# Minibinder variants against a Sphingobacterium cyclophilin-like domain-containing protein

Target sequence (possibly one domain of the protein): MKLKITKGDKVITAILYENPTTRDFIAQLPLTVDMEDFAGKEKIFYPPKKLSTTERKAVSDPKIGDINVYAPWGNIAIFYGSYSGSRDLIRIGKITEGMDSFNVTGTVKNVYFELVEQ

Starting minibinder: SIADYTEEDINRFIDYPIENFVVPAAEAQLAAAGPEPSEEVRQAVADQKSVEQVKLRILRDQLLDERDAARQ

Computed backbone of the complex, before any changes:
Amino acid sequence: MKLKITKGDKVITAILYENPTTRDFIAQLPLTVDMEDFAGKEKIFYPPKKLSTTERKAVSDPKIGDINVYAPWGNIAIFYGSYSGSRDLIRIGKITEGMDSFNVTGTVKNVYFELVEQ
Amino acid sequence: SIADYTEEDINRFIDYPIENFVVPAAEAQLAAAGPEPSEEVRQAVADQKSVEQVKLRILRDQLLDERDAARQ
């Protein structure tokens, strides 16, 4: 499954993994959200409907470009910086092109998420 | 013993200072900046807030590690 993210005139592409959390995210697409900065390493937002977090795996080394859900808080997180790792991240996808569009400080407004069929 | 704590117990221990101290402190800083804080001020407050939240996220990891060790 492929995800298209539109940020102003920039297009970012990602792949989405198959799991219950990702299916709950996909069921809410398309979305337009503002993404907030988190500790200079993540851009985050809270989806309008809660995601299932029952299928969890430890993530010891999240990578730049990863799209994860932090299970205890329920937010989507796109990693754009170095990270020391955290328990209870759920992998939902990975950015394949355009990652540098998120390597900016501050809130990113009006980010459009849509599923690309096939 | 920490071995007796559930994940939910630990989550609550971490969430309590976020909800009662970290978030309200950030809100107070924005209020002190006036009715329409600049984007620079908003970003500085948000950055400080997220730094405190990361410290608590790290602490959660440590508590879960200690619990797991105490259980085995």

All structures and binding outcomes described here were computed, not measured.

## The target's Phe38–Ala39 patch and its surroundings

The starting design was the initial reference for D15H+S50M+V54L. Binder Asp15, in helix 1, had hydrogen-bonded to target Trp73. In helix 2, Ser50 had rested on target Phe38 and hydrogen-bonded to the Ala39 backbone, while Val54 lay against both. According to the prediction, the variant bound far worse than the reference. No reliable complex emerged, possibly because methionine could not replace serine's hydrogen bond.

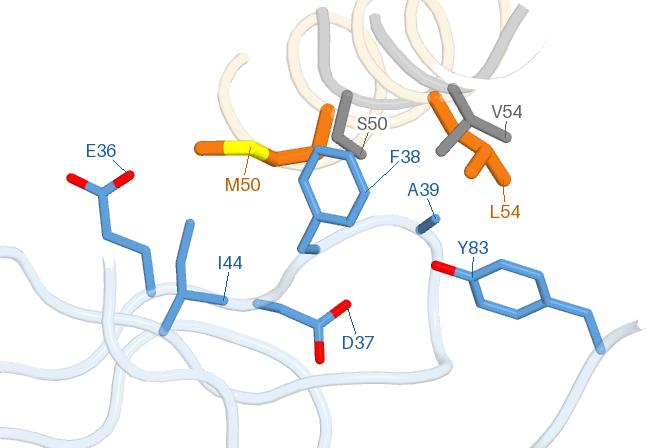
S50M and V54L near target Phe38 and Ala39, with old side chains in gray, new ones in orange and target residues in blue. These views use one predicted model apiece and draw its polar contacts as dashes; the text counts only contacts that most of the models share.

E7Y+Q43Y+V54E changed binder Val54, Glu7 (in helix 1, salt-bridged to target Arg56) and Gln43 (in helix 2, touching target Gly106 and the Thr107 backbone). This variant was expected to bind much less avidly. Its placement was uncertain, but losing a salt bridge and putting a charge against a nonpolar patch were both plausible costs.

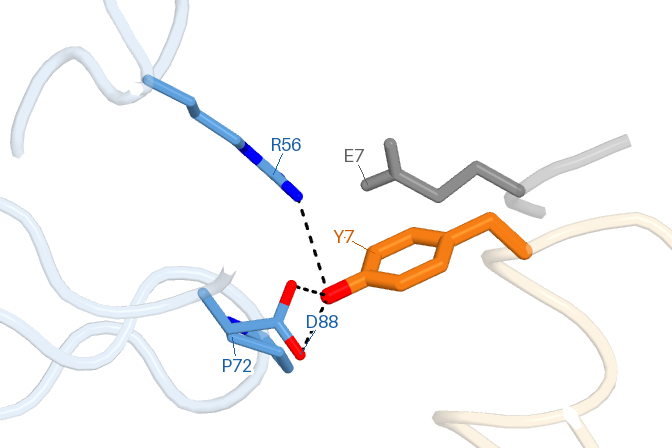
E7Y near target Arg56, Pro72 and Asp88.

E7A+S50A+D65G altered binder Glu7 and Ser50 along with Asp65, which had paired with target Arg87 from late in helix 2. Predicted affinity fell sharply, and no dependable binding mode was found. All three replacements lacked the polar groups used before, and glycine may also have loosened the helix.

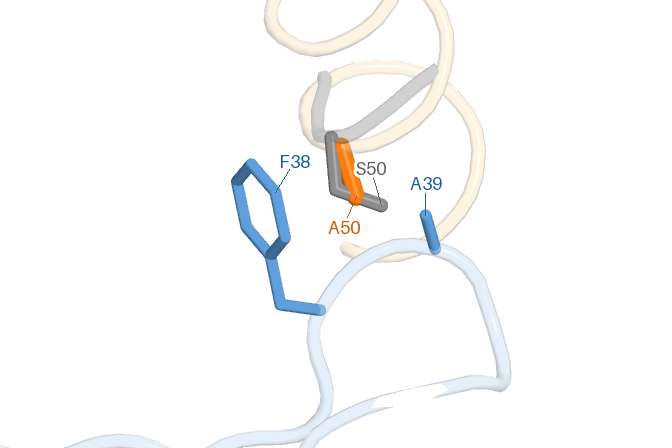
S50A near target Phe38 and Ala39, with the variant overlaid on the reference pose.

V54A+R57E+D65N changed binder Val54, Asp65 and Arg57. This helix 2 arginine had formed a salt bridge with target Glu42, lain against Tyr70 and Trp73, and hydrogen-bonded to Tyr83. The model indicated far weaker binding and gave no trustworthy pose. Repulsion between Glu57 and target Glu42 was a likely contributor, although the other changes also reduced nonpolar bulk and removed a charge.

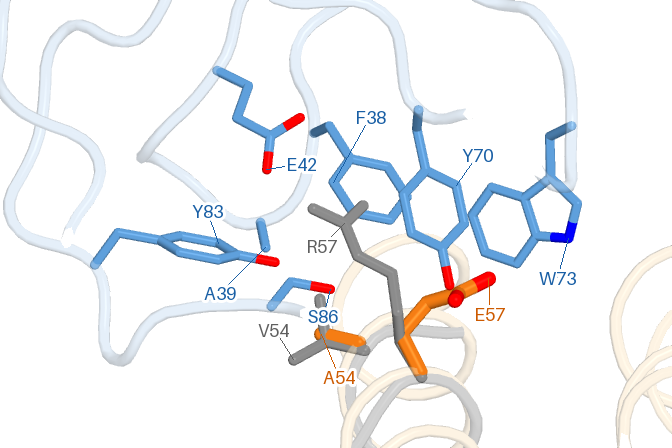
R57E and V54A near target Phe38, Ala39, Glu42, Tyr70, Trp73 and Tyr83, overlaid on the reference pose.

D9Q+V54L combined a change at binder Asp9, a helix 1 residue without a persistent target contact, with one at Val54, over target Phe38 and Ala39. The variant was predicted to bind more tightly and became the reference. Gln9 made no lasting contact either, while Leu54 covered the same two residues as valine. The larger side chain may have filled the patch better, though a contribution from D9Q could not be excluded. Leucine was evidently tolerated, pointing to D15H or S50M as the trouble in the first variant.

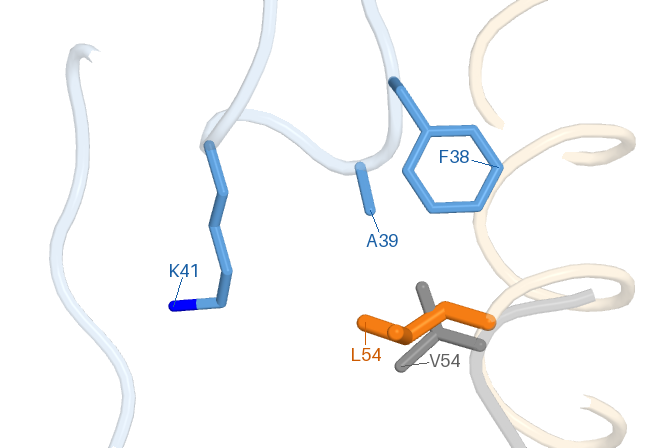
V54L beside target Phe38, Ala39 and Lys41.

## The middle and C-terminal part of binder helix 2

Q53R+R57K+L64F changed binder Gln53, which had touched target Phe38 and Trp73, Arg57, between Glu42 and the aromatic rings, and Leu64, which lay on Arg87. Computed affinity dropped steeply, with no convincing complex. Lysine kept the charge at position 57 but lacked the flat guanidinium group that suits aromatic neighbors. The bulkier residues at 53 and 64 could also have been responsible.

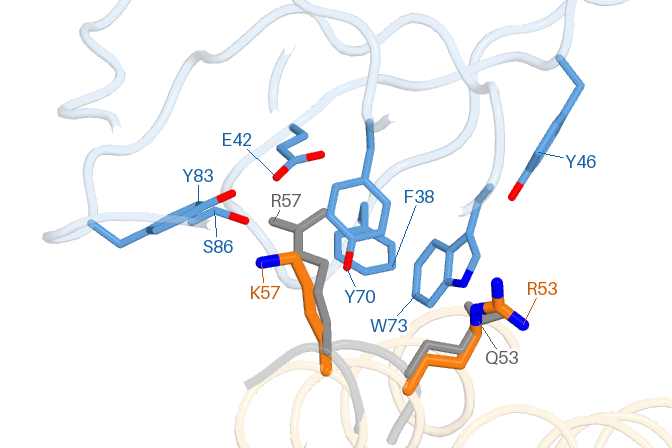
R57K and Q53R near target Phe38, Glu42, Tyr70 and Trp73, overlaid on the reference pose.

D61E+D65P replaced two binder aspartates facing target Arg87: Asp61 had lain against it and hydrogen-bonded to its backbone, and Asp65 had paired with its charge. According to the prediction, binding was far poorer than for the reference. The pose was unreliable. Proline probably distorted helix 2 as well as removing a salt bridge, and the longer Glu61 may have fitted the loop badly.

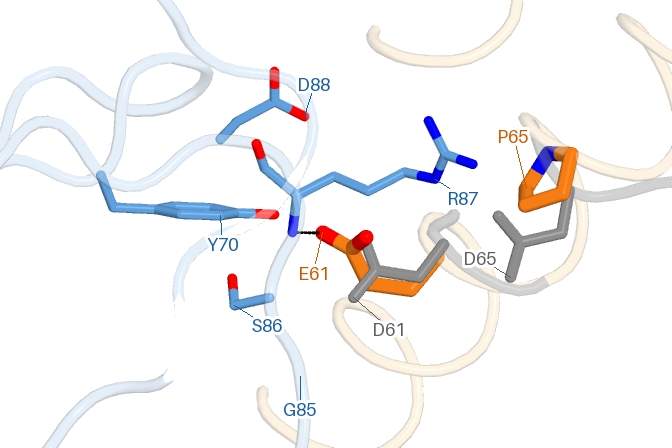
D61E and D65P near target Ser86, Arg87 and Asp88.

Q53E+R60E changed binder Gln53 and Arg60. The arginine had touched target Pro72 and formed a salt bridge with Asp88, despite lying near the like-charged Arg56. The variant was expected to bind much less avidly and could not be placed with confidence. Glu60 would have turned attraction to Asp88 into repulsion, while Glu53 brought a charge next to aromatic rings.

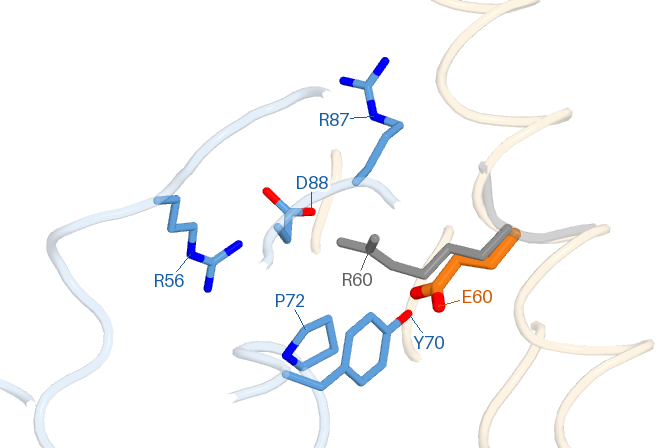
R60E near target Arg56, Pro72 and Asp88, overlaid on the reference pose.

## Binder helix 1 and the N-terminal half of helix 2

E7Y+S50W put aromatic residues in place of binder Glu7, the partner of target Arg56, and Ser50, which sat against Phe38 and the Ala39 backbone. Predicted affinity was greatly reduced, and no well-defined complex formed. Tryptophan was probably too large for the serine's site, and tyrosine could not maintain the salt bridge.

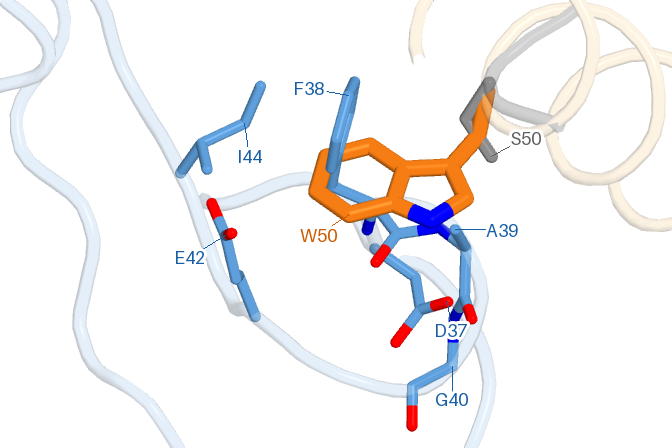
S50W near target Phe38, Ala39 and Gly40, overlaid on the reference pose.

D15S+I18W changed the helix 1 residues that met target Trp73, Asp15 through a hydrogen bond and Ile18 through nonpolar packing. The model indicated weaker binding than for the reference. Neither new side chain held a steady target contact. Binder Leu54 reached target Tyr83 and Asp61 gained Gly85 and Ser86, while Arg60 left Pro72. These rearrangements apparently did not compensate for releasing Trp73 from helix 1.

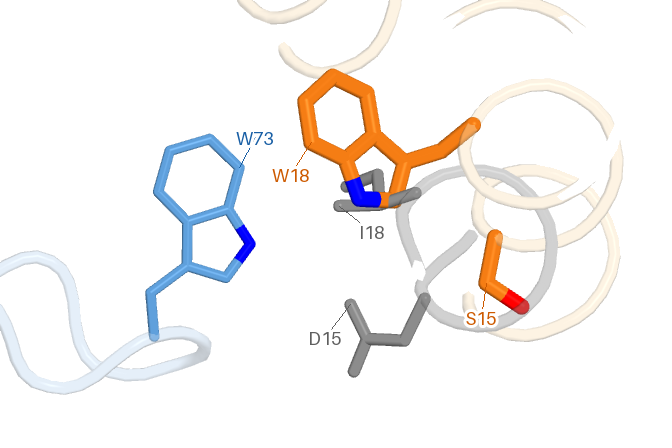
D15S and I18W beside target Trp73.

Y5M+D47F+V51E changed binder Tyr5, in a loop, and Asp47 and Val51, in helix 2. Tyr5 and Val51 had made no consistent target contact, and Asp47 had sat near the like-charged target Asp37. The variant was predicted to bind more avidly and was carried forward as the reference. Phe47 lay over target Ala39 and Gly40, Glu51 touched Ala39, and Leu54 extended to Tyr83, while Met5 remained unengaged. Exchanging repulsion for a ring against an exposed loop offered a reasonable explanation, but D47F was not tested alone.

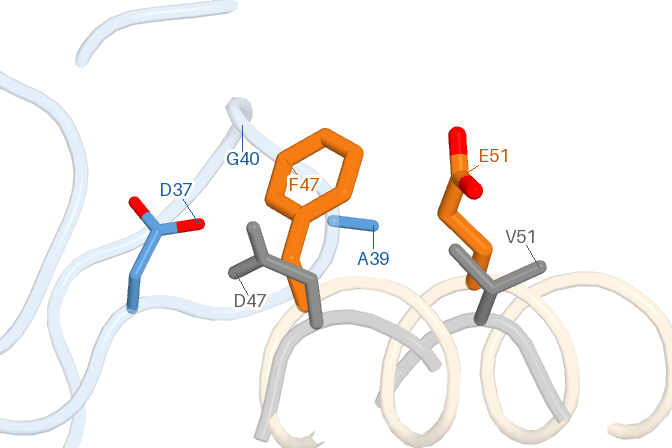
D47F and V51E near target Asp37, Ala39 and Gly40.

Y16F+E19R+Q43E changed binder Tyr16 and Glu19, helix 1 residues with no stable target contact, and Gln43, which in this reference touched only target Gly106. Computed affinity rose, and the variant became the reference with all three changes. Glu43 stayed on Gly106 and hydrogen-bonded to both the backbone and side chain of Thr107. Its carboxylate, a good acceptor, may have secured this end of helix 2, although indirect effects of Phe16 and Arg19, still without contacts, remained possible. The bond from binder Asp15 to target Trp73 disappeared, suggesting that it was dispensable.

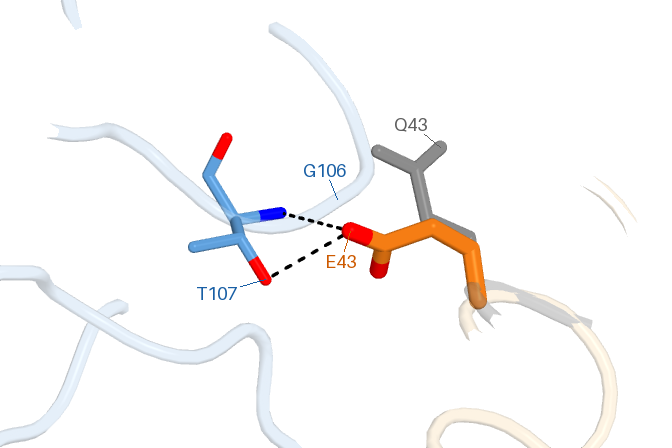
Q43E beside target Gly106 and Thr107.

## Target Arg56 and the Ser86–Asp88 loop

E7W+S50W+D61S changed binder Glu7 and Ser50, still engaged with target Arg56 and the Phe38–Ala39 patch respectively, and Asp61, now hydrogen-bonded to the backbones of both Ser86 and Arg87. According to the prediction, the variant bound far worse than the reference. No credible pose was obtained, so lost polar contacts could not be distinguished from crowding by the tryptophans.

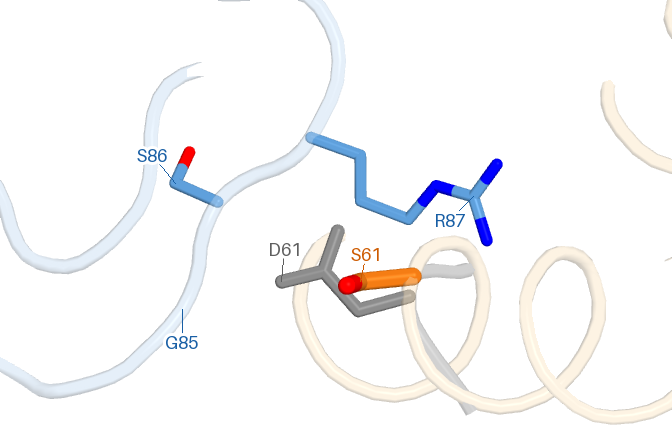
D61S near target Gly85, Ser86 and Arg87, overlaid on the reference pose.

E7N+D61E made milder changes to binder Glu7, paired with target Arg56, and Asp61, bound to the loop backbone. The variant was expected to bind less avidly. Asn7 had no steady partner. Glu61 hydrogen-bonded to target Ser86 and formed a salt bridge with Arg87, but gave up the backbone bonds and approached the like-charged Asp88. Binder Leu54 also gained target Lys41. The new interactions seemingly counted for less than those surrendered.

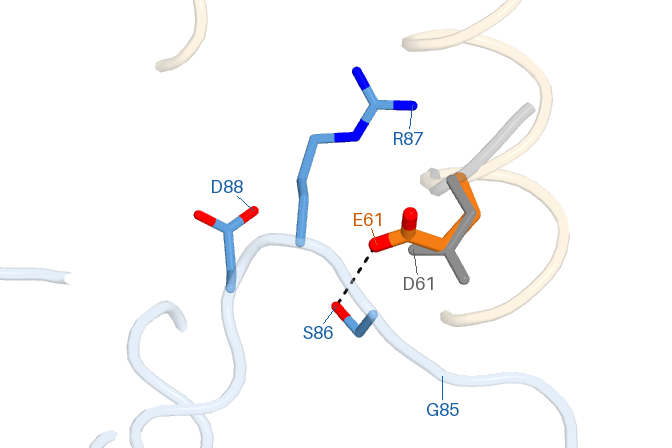
D61E beside target Ser86, Arg87 and Asp88.

D61S+D65E changed binder Asp61, on the loop backbone, and Asp65, salt-bridged to target Arg87. Predicted affinity declined markedly. Ser61 only grazed target Ser86, and Glu65 made no persistent contact despite retaining the charge. Binder Ile18 lost target Trp73, and Leu54 and Arg57 lost Tyr83, while Gln53 gained Trp73 and Leu54 gained Lys41. The aspartates thus appeared to help position the whole binder, with length mattering as well as charge.

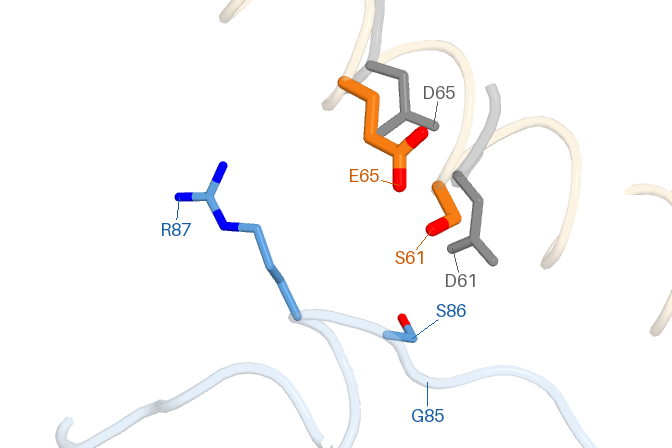
D61S and D65E near target Gly85, Ser86 and Arg87.

E7I+E43R+R60K changed binder Glu7, Glu43 and Arg60, the partners of target Arg56, Thr107 and Asp88 respectively. The model indicated weaker binding than for the reference. Lys60 preserved the salt bridge, but Ile7 made no steady contact and Arg43 retained only Gly106. Binder Ile18 left target Trp73 and Asp61 stopped packing against Arg87, while Ser50 gained packing on Ala39 and Gln53 on Trp73. The lost polar interactions at 7 and 43 seemed likelier causes than the lysine.

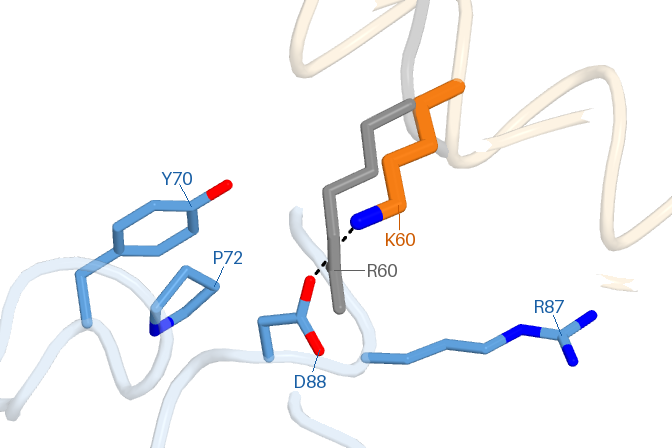
R60K near target Tyr70, Pro72, Arg87 and Asp88.

## The complete interface

The best design carried Y5M+D9Q+Y16F+E19R+Q43E+D47F+V51E+V54L. It was predicted to bind far better than the starting design, and its interface was modelled with confidence.

Final minibinder: SIADMTEEQINRFIDFPIRNFVVPAAEAQLAAAGPEPSEEVREAVAFQKSEEQLKLRILRDQLLDERDAARQ

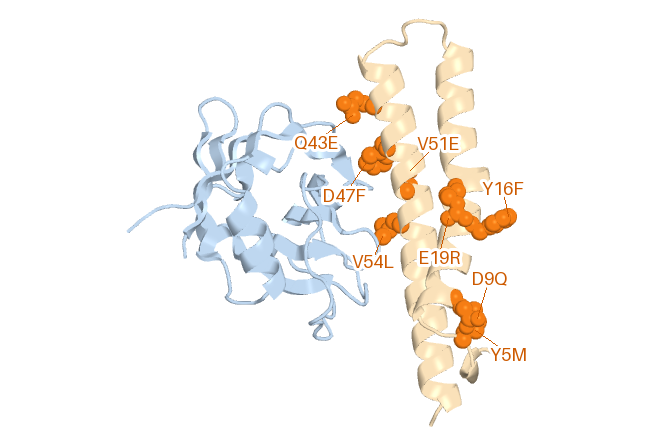
The whole final complex, with the target in pale blue, the binder in pale orange and side chains that differ from the start as orange spheres.

The predictions favored a binder whose helix 2 covered the target's Phe38–Gly40 stretch with phenylalanine at 47 and leucine at 54, flanked by Glu51 and Gln53, with a small hydrogen-bonding serine at 50. They also favored an acceptor such as glutamate at 43 for target Thr107, arginine at 57 between Glu42 and the aromatic rings, and a positive charge at 60 for Asp88. The target's Ser86–Arg87 loop was best matched by short aspartates at 61 and 65, accompanied by Leu64 and Asp68. In helix 1, the preferred residues were glutamate at 7 for target Arg56 and isoleucine at 18 for Trp73.

Because changes were always combined, these individual preferences remained inferences. The predictions argued against bulk at 18 or 50, an acid at 47 near target Asp37, charge reversal at 43, 57 or 60, loss of the charge at 7, and glycine or proline at 65. Even exchanging aspartate for glutamate at 61 or 65 appeared only in variants predicted to bind less well.